Target: Acyl-CoA thioesterase-like N-terminal HotDog domain-containing protein from Pseudorhodoferax sp. Leaf274.

Target sequence: MVAGFAESAATLHLIEAIGGAKFPKCIDFSIDYLRSGRPEDTYASCEIVRLGARVALVQVRCWQGKGPDQPITVARGNFLLTEANP

Starting antibody Fv, with heavy (HC) and light (LC) chains each numbered sequentially: VH: QVQLVQSGAEVRKPGASVKVSCKASGDGFRYSYISWVRQAPGQGLEWMGSITIIYGKLAYAQKFQGRVTITADESTSTAYMELSSLRSEDTAIYYCARGWAPLYFLRSWGKGTLVTVSS VL: DIQMTQSPSTLSASIGDRVTITCRASEGIYTNVAWYQQKPGKAPKLLIYKASNLASGAPSRFSGSGSGTDFTLTISSLQPDDFATYYCQQTNSPPYTFGGGTKLEIK

Structure prediction before any mutation:
């Protein structure tokens, strides 16, 4: 659940950042579960750590009511930037 | 290469319905924003409605509200548009077009499906 | 609904000319405008997104500008391949309406 949410958030963040010029395909994704999630809304804060021509690295912090500085999950993923329209 | 392949031309009588398909190739269908846009002979482009796949979010132009139904099937990477209660002024080329969520501009377009409504 | 008023409806120009096409939104839409080119018998093709970003594969002689309500598409030096109909579209809020189009003809 949280892993799929984090990957989707990173993908959407990259799409917006590059204007949809390329489609970011997840190559790998690492997740650290810091604490148990509660049955409440979960939010994601994304940071593009590196945006190259062919590969991007995104860090994701998933959090609940206490904000992104107290995440329940942190994740990091590499994305291959593939041609959306050749 | 990303392509949108639309179903073939249709002829209908007034009052009938038509359903046009739009199959997307390539990765990332879940992240697609699919719009349906029509163009009557000699006329401009007219936005009909859209679906954002990942959110399951639909939007329709008021002119078509109640007559148009947009759906999608992730397992076949296919979007559909059904227009009911057809009239002669519905004769047009119907395009599907794709952008990537969360953006709404249309990077890829199908070749169009001619729908002719005649008595 | 946001109306997009595009002008002129028809434009005659010569090869090499600088051409400007305008689009006005009925309310502020920030930079949420796309421009498309359509040739007879073909589907539209994206040229400009977010008012000023050139789409991949679009010639560099095309540029866009504007924010708020007034937007322009410019062709710096008209080429034979540019004779087509051009449409703006607002991408701010649904329904994502198109302008009426500008047919660009050879003089």
């Amino acid at each position: 659940m949280v892993a799929g949410f984090a990957e989707s958030a990173a993908t959407l963040h990259l799409i917006e950042a590059i204007g949809g010029a390329k489609f970011p395909k997840c190559i790998d994704f690492s997740i650290d579960y810091l604490r148990s999630g509660r049955p409440e809304d979960t939010y994601a804060s994304c940071e593009i750590v590196r945006l190259g021509a062919r590969v991007a690295l995104v860090q994701v912090r998933c959090w609940q009511g206490k904000g992104p500085d107290q995440p329940i999950t942190v994740a990091r993923g590499n994305f291959l930037l593939t041609e959306a329209n050749p | 290469q990303v392509q949108l392949v639309q179903s073939g031309a249709e002829v209908r009588k007034p009052g009938a319905s038509v359903k046009v398909s739009c199959k997307a190739s390539g990765d990332g269908f879940r992240y697609s924003y699919i719009s349906w846009v029509r163009q009557a002979p000699g006329q401009g482009l007219e936005w009909m409605g859209s679906i954002t796949i990942i959110y399951g979010k639909l939007a329709y132009a008021q002119k078509f509200q109640g007559r148009v139904t947009i759906t999608a099937d992730e397992s076949t990477s296919t979007a559909y548009m059904e227009l009911s209660s057809l009239r002669s002024e519905d004769t047009a080329i119907y395009y599907c077009a794709r952008g990537w969520a969360p953006l709404y501009f249309l990077r890829s377009w199908g070749k169009g499906t001619l729908v002719t409504v005649s008595s | 609904d946001i109306q997009m008023t595009q002008s002129p409806s028809t434009l005659s120009a010569s090869i090499g000319d600088r051409v400007t096409i305008t689009c006005r939104a009925s309310e502020g839409i920030y930079t949420n405008v796309a421009w498309y080119q359509q040739k007879p018998g073909k589907a539209p093709k994206l040229l400009i997104y977010k008012a000023s970003n050139l789409a991949s594969g679009a010639p560099s002689r095309f540029s866009g500008s504007g924010s708020g309500t007034d937007f322009t598409l410019t062709i710096s030096s008209l080429q034979p391949d540019d004779f087509a109909t051009y449409y703006c579209q607002q991408t701010n809020s649904p329904p994502y309406t198109f302008g009426g189009g500008t047919k660009l003809e050879i003089k």

All structures and outcomes below were computed, and none was tested experimentally.

## Mutant 1

Versus the starting design, the HC Y55F/F105E/L106F mutant was predicted to be the weaker binder. HC positions 55 and 105 still only grazed target Leu12 and Gly19, respectively, and HC 106 made no lasting contact. The cost may have been indirect: HC Leu103 lost target Glu16, and HC Arg107 lost target Ala21. The start remained the incumbent.

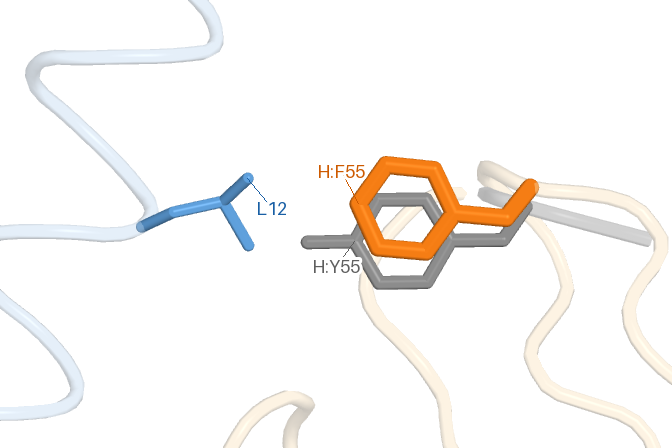
HC Y55F beside target Leu12, with the old side chain gray, the new one orange and the target blue. These views use one predicted model apiece and draw its polar contacts as dashes; the description keeps to bonds found in a majority of the models.

## Mutant 2

With HC Y55F and F105M, predicted binding improved, and this mutant became the incumbent. HC Phe55 now rested against target Leu12, while HC Met105 stayed marginal near target Gly19. A ring without a hydroxyl suits a leucine neighbor, but mutant 1 also carried Y55F, so any benefit apparently depended on the accompanying mutations.

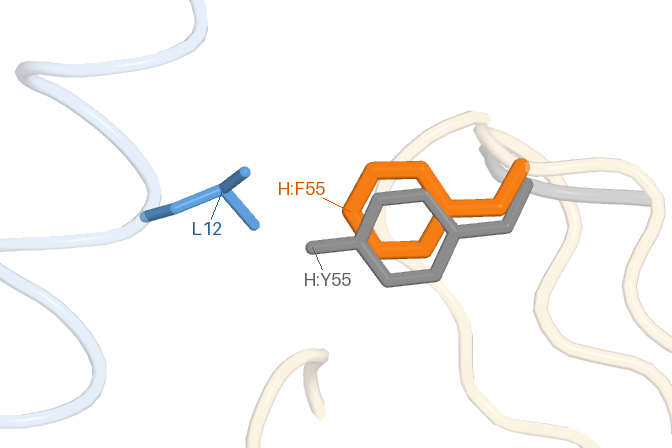
HC Y55F beside target Leu12.

## Mutant 3

HC D27E/A101S/L103K was classed as strongly affinity-reducing in the prediction. It could not be placed reliably on the target, leaving its contacts unknown. In the incumbent, HC Asp27 formed a salt bridge with target Lys25, and HC Leu103 covered target Ile15, Glu16 and Gly19. Lysine may have suited that partly nonpolar patch poorly.

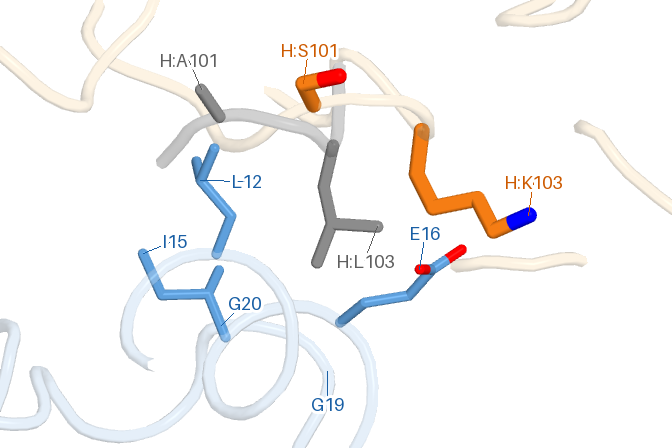
HC L103K and A101S laid onto the incumbent's pose, near target Leu12, Ile15, Glu16 and Gly19.

## Mutant 4

With HC D27Q, G28A and Y31S in place, the binder was expected to bind far worse. No dependable binding geometry emerged. HC Tyr31 had contacted target Ser8, Thr11, Leu12 and Phe23, a surface too broad for serine, and D27Q removed the charge facing target Lys25. Either loss could have mattered.

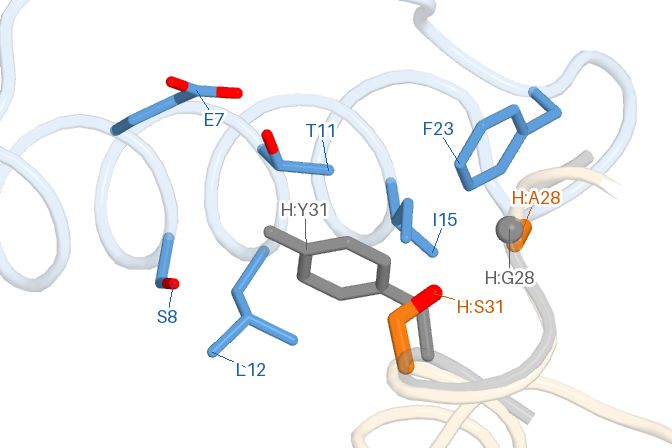
HC Y31S and G28A laid onto the incumbent's pose, near target Ser8, Thr11, Leu12 and Phe23.

## Mutant 5

Against the incumbent, HC A101P/L103F was predicted to be much the weaker binder, and its placement was uncertain. HC Ala101 had lain at the edge of target Leu12 and Ile15. Proline there may have distorted CDR-H3, or phenylalanine may have overfilled the space that HC Leu103 occupied.

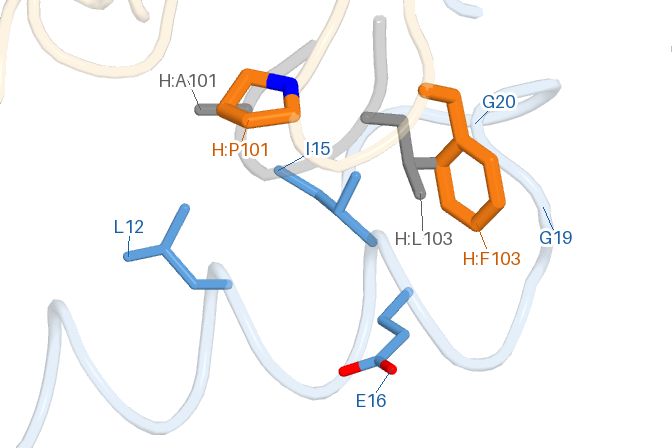
HC L103F and A101P with target Leu12, Ile15, Glu16 and Gly19.

## Mutant 6

For HC D27E/G28R/L103M, computed binding deteriorated sharply. Although still acidic, HC Glu27 lost the salt bridge to target Lys25. HC Arg28 reached target Phe23 and Lys25, bringing two positive charges together, and HC Met103 kept only target Gly19. Repulsion and lost packing probably both contributed.

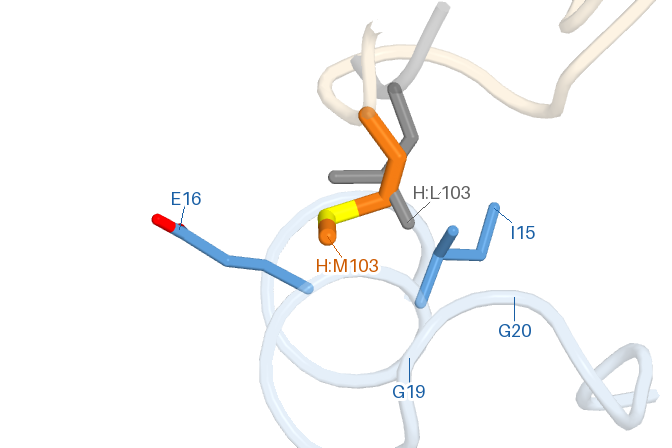
HC L103M with target Ile15, Glu16 and Gly19.

## Mutant 7

HC P102K/R107F with LC T31K was classed as affinity-enhancing in the prediction and became the incumbent. HC Lys102 traded proline's contacts with target Leu12 and Ile15 for a salt bridge to Glu16. HC Phe107 gave up arginine's hydrogen bonds to the target backbone at Gly19 and Gly20, lay against target Ala21 and Ala84, and bonded through its own backbone to target Asn85.

HC Trp100 also gained a hydrogen bond to the backbone of target Ala21. LC Lys31 made no stable contact, so the gain probably came from the HC pair, which matched a charge and covered two small nonpolar side chains.

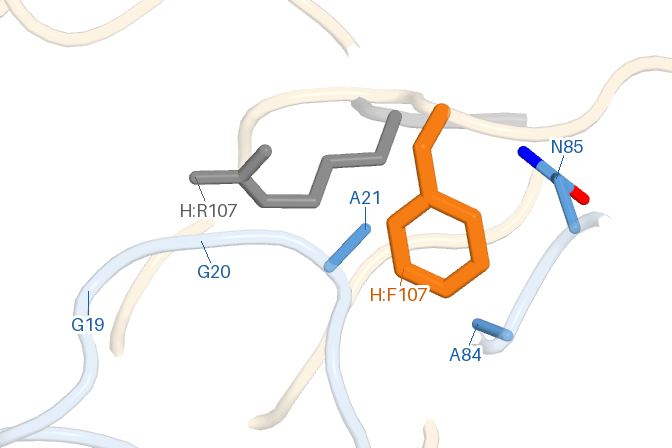
HC R107F with target Gly19, Gly20, Ala21, Ala84 and Asn85.

## Mutant 8

With the reversions HC K102P, M105F and F107R in place, the binder was expected to bind far worse. HC Arg107 recovered its hydrogen bonds, but the salt bridge to target Glu16 disappeared, HC Trp100 lost target Ala21, and HC Phe105 lacked methionine's contact with target Gly20. This supported the incumbent's CDR-H3 residues as a set.

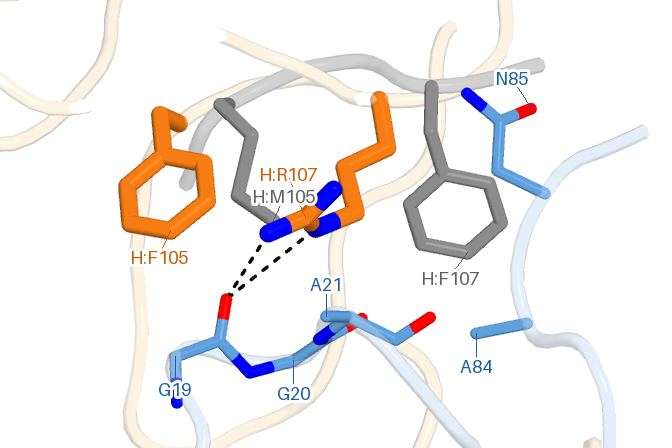
HC F107R and M105F with target Gly19, Gly20, Ala21 and Ala84.

## Mutant 9

Versus the incumbent, HC G28N/R30K/L103R was modelled as a much weaker binder. HC Asn28 met target Phe23, HC Lys30 hydrogen-bonded to target Ser8, and HC Arg103 bonded to the backbone of target Glu16. These gains apparently could not offset HC 103 leaving target Ile15 and HC Asp27 losing both target Phe23 and Lys25.

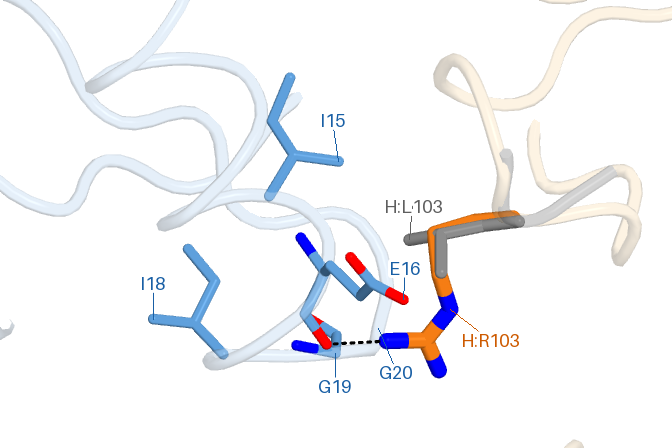
HC L103R with target Ile15, Glu16 and Gly19.

## Mutant 10

For HC Y31Q with LC Y49T, predicted binding deteriorated greatly. HC Gln31 kept most of tyrosine's neighbors but lost target Ser8, and LC Thr49 no longer reached target Gly20. Both mutations replaced a broad aromatic face with a smaller polar group, and either could have caused the drop.

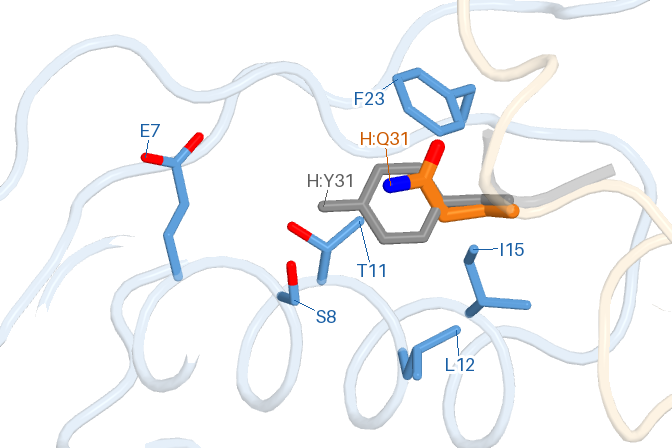
HC Y31Q with target Ser8, Thr11, Leu12, Ile15 and Phe23.

## Mutant 11

The prediction classed HC F55R/K102H as affinity-reducing. HC Arg55 lost the hydrophobic contact with target Leu12. HC His102, shorter than lysine and mostly uncharged, only brushed target Glu16 and formed no salt bridge. Each side chain seemed a poorer match for its partner.

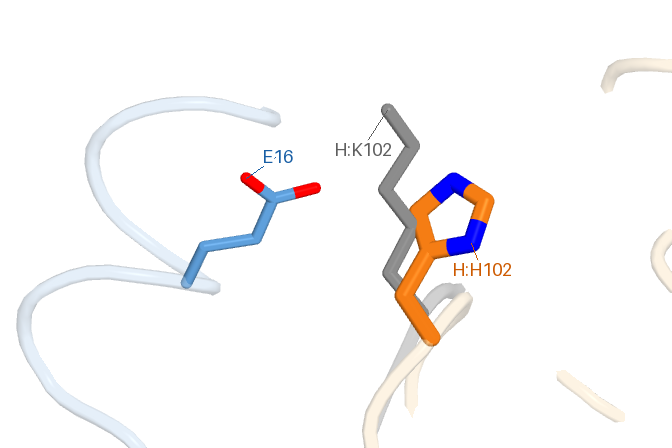
HC K102H beside target Glu16.

## Mutant 12

With HC Y31F, L103V and S108Q in place, the binder was expected to bind better, and it became the incumbent. HC Phe31 kept all of tyrosine's packing without the hydrogen bond to target Ser8, suggesting that the ring mattered more than the hydroxyl. HC Val103 still covered target Ile15 and Gly19, and the longer HC Gln108 settled against target Asn85.

Elsewhere, the HC Val2 backbone bonded to target Asn85, and HC Met105 reached target Ala21. The gain, attributable to no single mutation, came even though HC Lys102 lost its salt bridge.

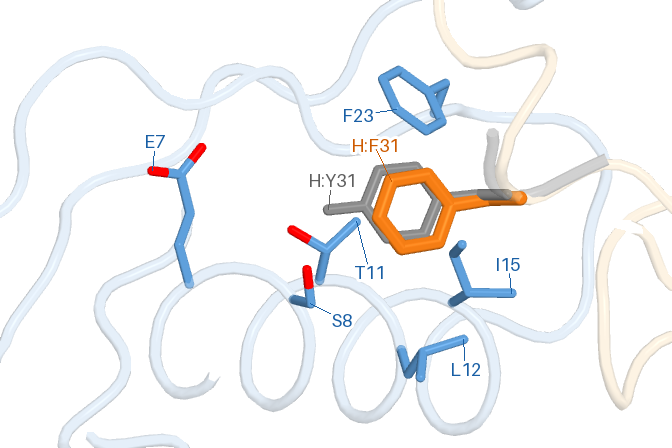
HC Y31F with target Ser8, Thr11, Leu12, Ile15 and Phe23.

## Mutant 13

Against the incumbent, HC D27Q/G28Y/F55I was predicted to be the weaker binder. HC Tyr28 took over contact with target Phe23 and Lys25 as HC Gln27 disengaged, but it could not replace the salt bridge. HC Ile55 lost target Leu12, suggesting that this position needed reach as well as hydrophobicity.

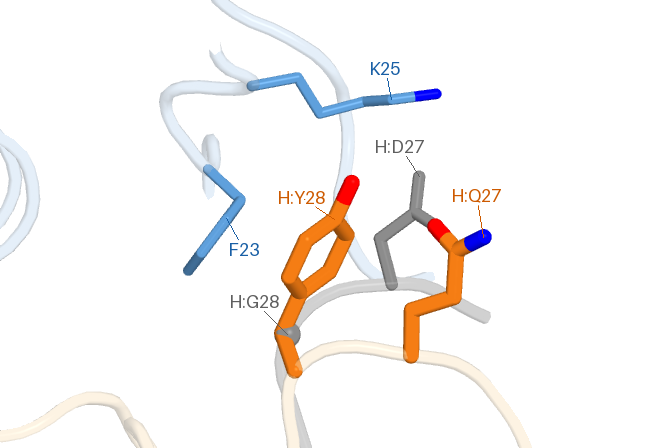
HC D27Q and G28Y with target Phe23 and Lys25.

## Mutant 14

For HC R30P/F107Y with LC S56R, modelled binding deteriorated. HC Tyr107 kept target Ala21 and Ala84 and added Asn85, while LC Arg56 reached target Glu83 and Pro86. The evident loss was the hydrogen bond from HC Arg30 to target Ser8, and proline may also have strained CDR-H1.

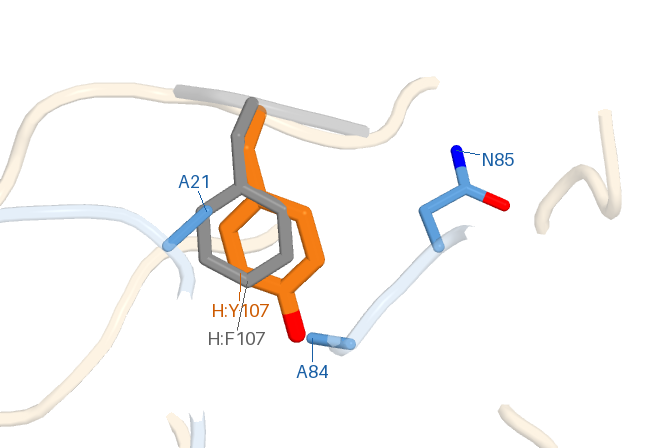
HC F107Y with target Ala21, Ala84 and Asn85.

## Mutant 15

HC D27Q with LC Y49E/S56E was computed to be affinity-reducing. HC Gln27 exchanged the salt bridge to target Lys25 for hydrogen bonds with target Thr82, Glu83 and Ala84. LC Glu49 bonded to the backbone of target Gly20, LC Glu56 approached the like-charged target Glu83, and HC Trp100 lost target Ala21. The new hydrogen bonds apparently did not repay these costs.

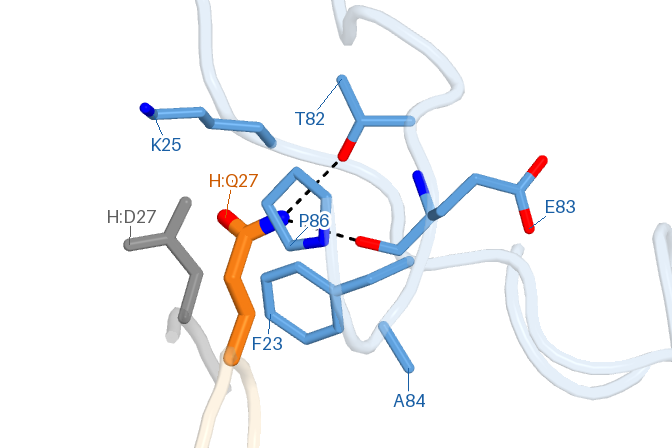
HC D27Q with target Phe23, Lys25, Thr82, Glu83 and Ala84.

## Mutant 16

With HC F31Y and K102P in place, the binder was expected to bind worse. HC Tyr31 regained its hydrogen bond to target Ser8, and HC Pro102 contacted target Ile15 and Glu16, where lysine had only skimmed the latter. Apart from HC Ile54 losing target Leu12, the contacts did not explain the decline.

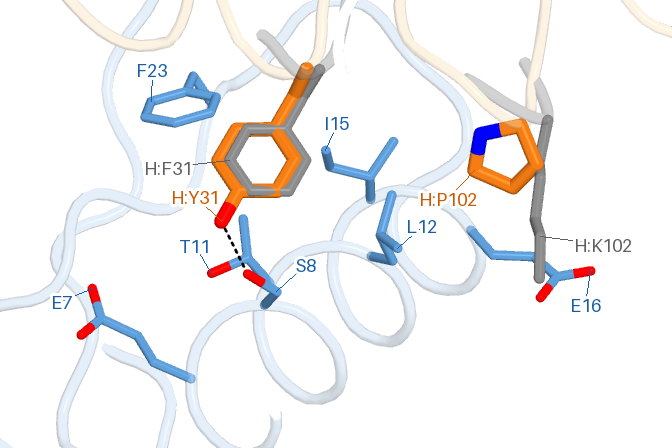
HC F31Y and K102P with target Ser8, Leu12, Ile15, Glu16 and Phe23.

## Mutant 17

Versus the incumbent, HC D27N/V103A with LC S56W was predicted to be the weaker binder. Neutral HC Asn27 kept target Phe23 but lost Lys25, and HC Ala103 fell short of target Ile15. These losses probably outweighed the contacts of LC Trp56 with target Glu83 and Pro86 and a restored salt bridge from HC Lys102 to target Glu16.

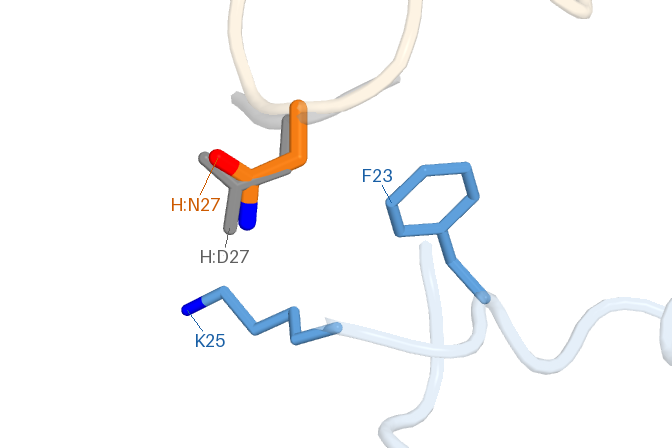
HC D27N with target Phe23 and Lys25.

## Mutant 18

For HC F55V/A101V, predicted binding deteriorated. HC Val55 lost target Leu12, and HC Val101, like alanine, only grazed target Leu12 and Ile15. HC Lys102 again paired with target Glu16, but this seemingly did not compensate for the missing ring.

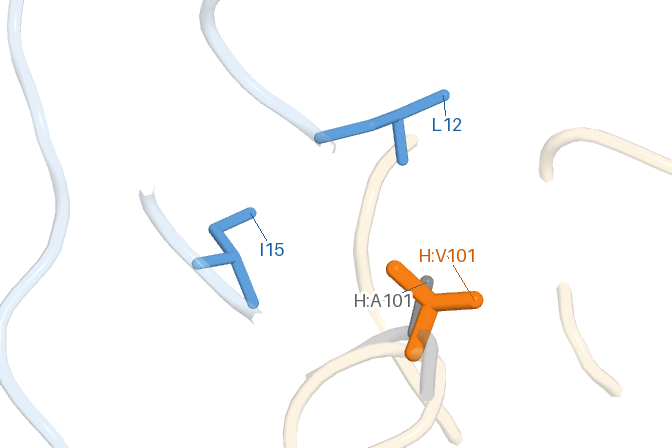
HC A101V with target Leu12 and Ile15.

## Overall result

Mutant 12 was the best design, with a confidently modelled interface and far better predicted binding than the start. It carried HC Y31F, Y55F, P102K, L103V, F105M, R107F and S108Q, plus LC T31K.

Final sequence: VH: QVQLVQSGAEVRKPGASVKVSCKASGDGFRFSYISWVRQAPGQGLEWMGSITIIFGKLAYAQKFQGRVTITADESTSTAYMELSSLRSEDTAIYYCARGWAKVYMLFQWGKGTLVTVSS VL: DIQMTQSPSTLSASIGDRVTITCRASEGIYKNVAWYQQKPGKAPKLLIYKASNLASGAPSRFSGSGSGTDFTLTISSLQPDDFATYYCQQTNSPPYTFGGGTKLEIK

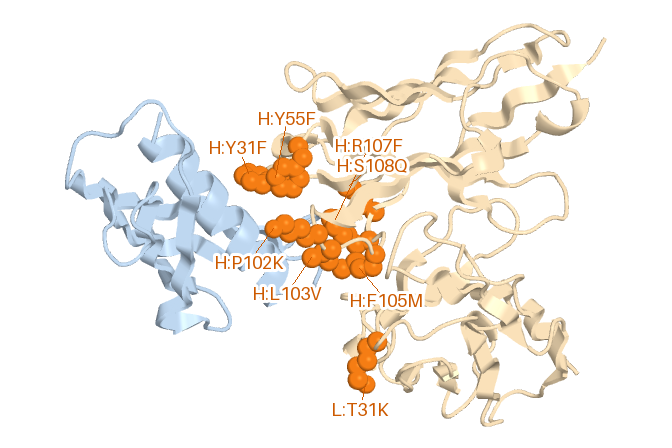
The final complex, with the target pale blue, the binder pale orange and side chains that differ from the start as orange spheres.

## What the predictions favored

Because mutations came in groups, preferences at single positions were inferred. The predictions favored an aromatic core: HC Phe31 across target Ser8, Thr11, Leu12, Ile15 and Phe23; HC Phe55 on target Leu12; the unmutated HC Trp100 among target Ile15, Ala21, Phe23 and Ala84; and HC Phe107 over the same two alanines. HC 103 suited a branched aliphatic, valine or leucine, against target Ile15 and Gly19.

Around that core, they favored aspartate at HC 27 for target Lys25, arginine at HC 30 for target Ser8, HC Met105 and LC Tyr49 over target Gly20, and HC Gln108 beside target Asn85. Lysine was preferred at HC 102, although its salt bridge came and went.

They disfavored mutants that replaced HC Asp27, even with glutamate or asparagine, removed the ring at HC 31 or 55, put charged, larger or very small residues at HC 103, or set like charges beside target Lys25 or Glu83. Extra contacts at the rim did not rescue such designs.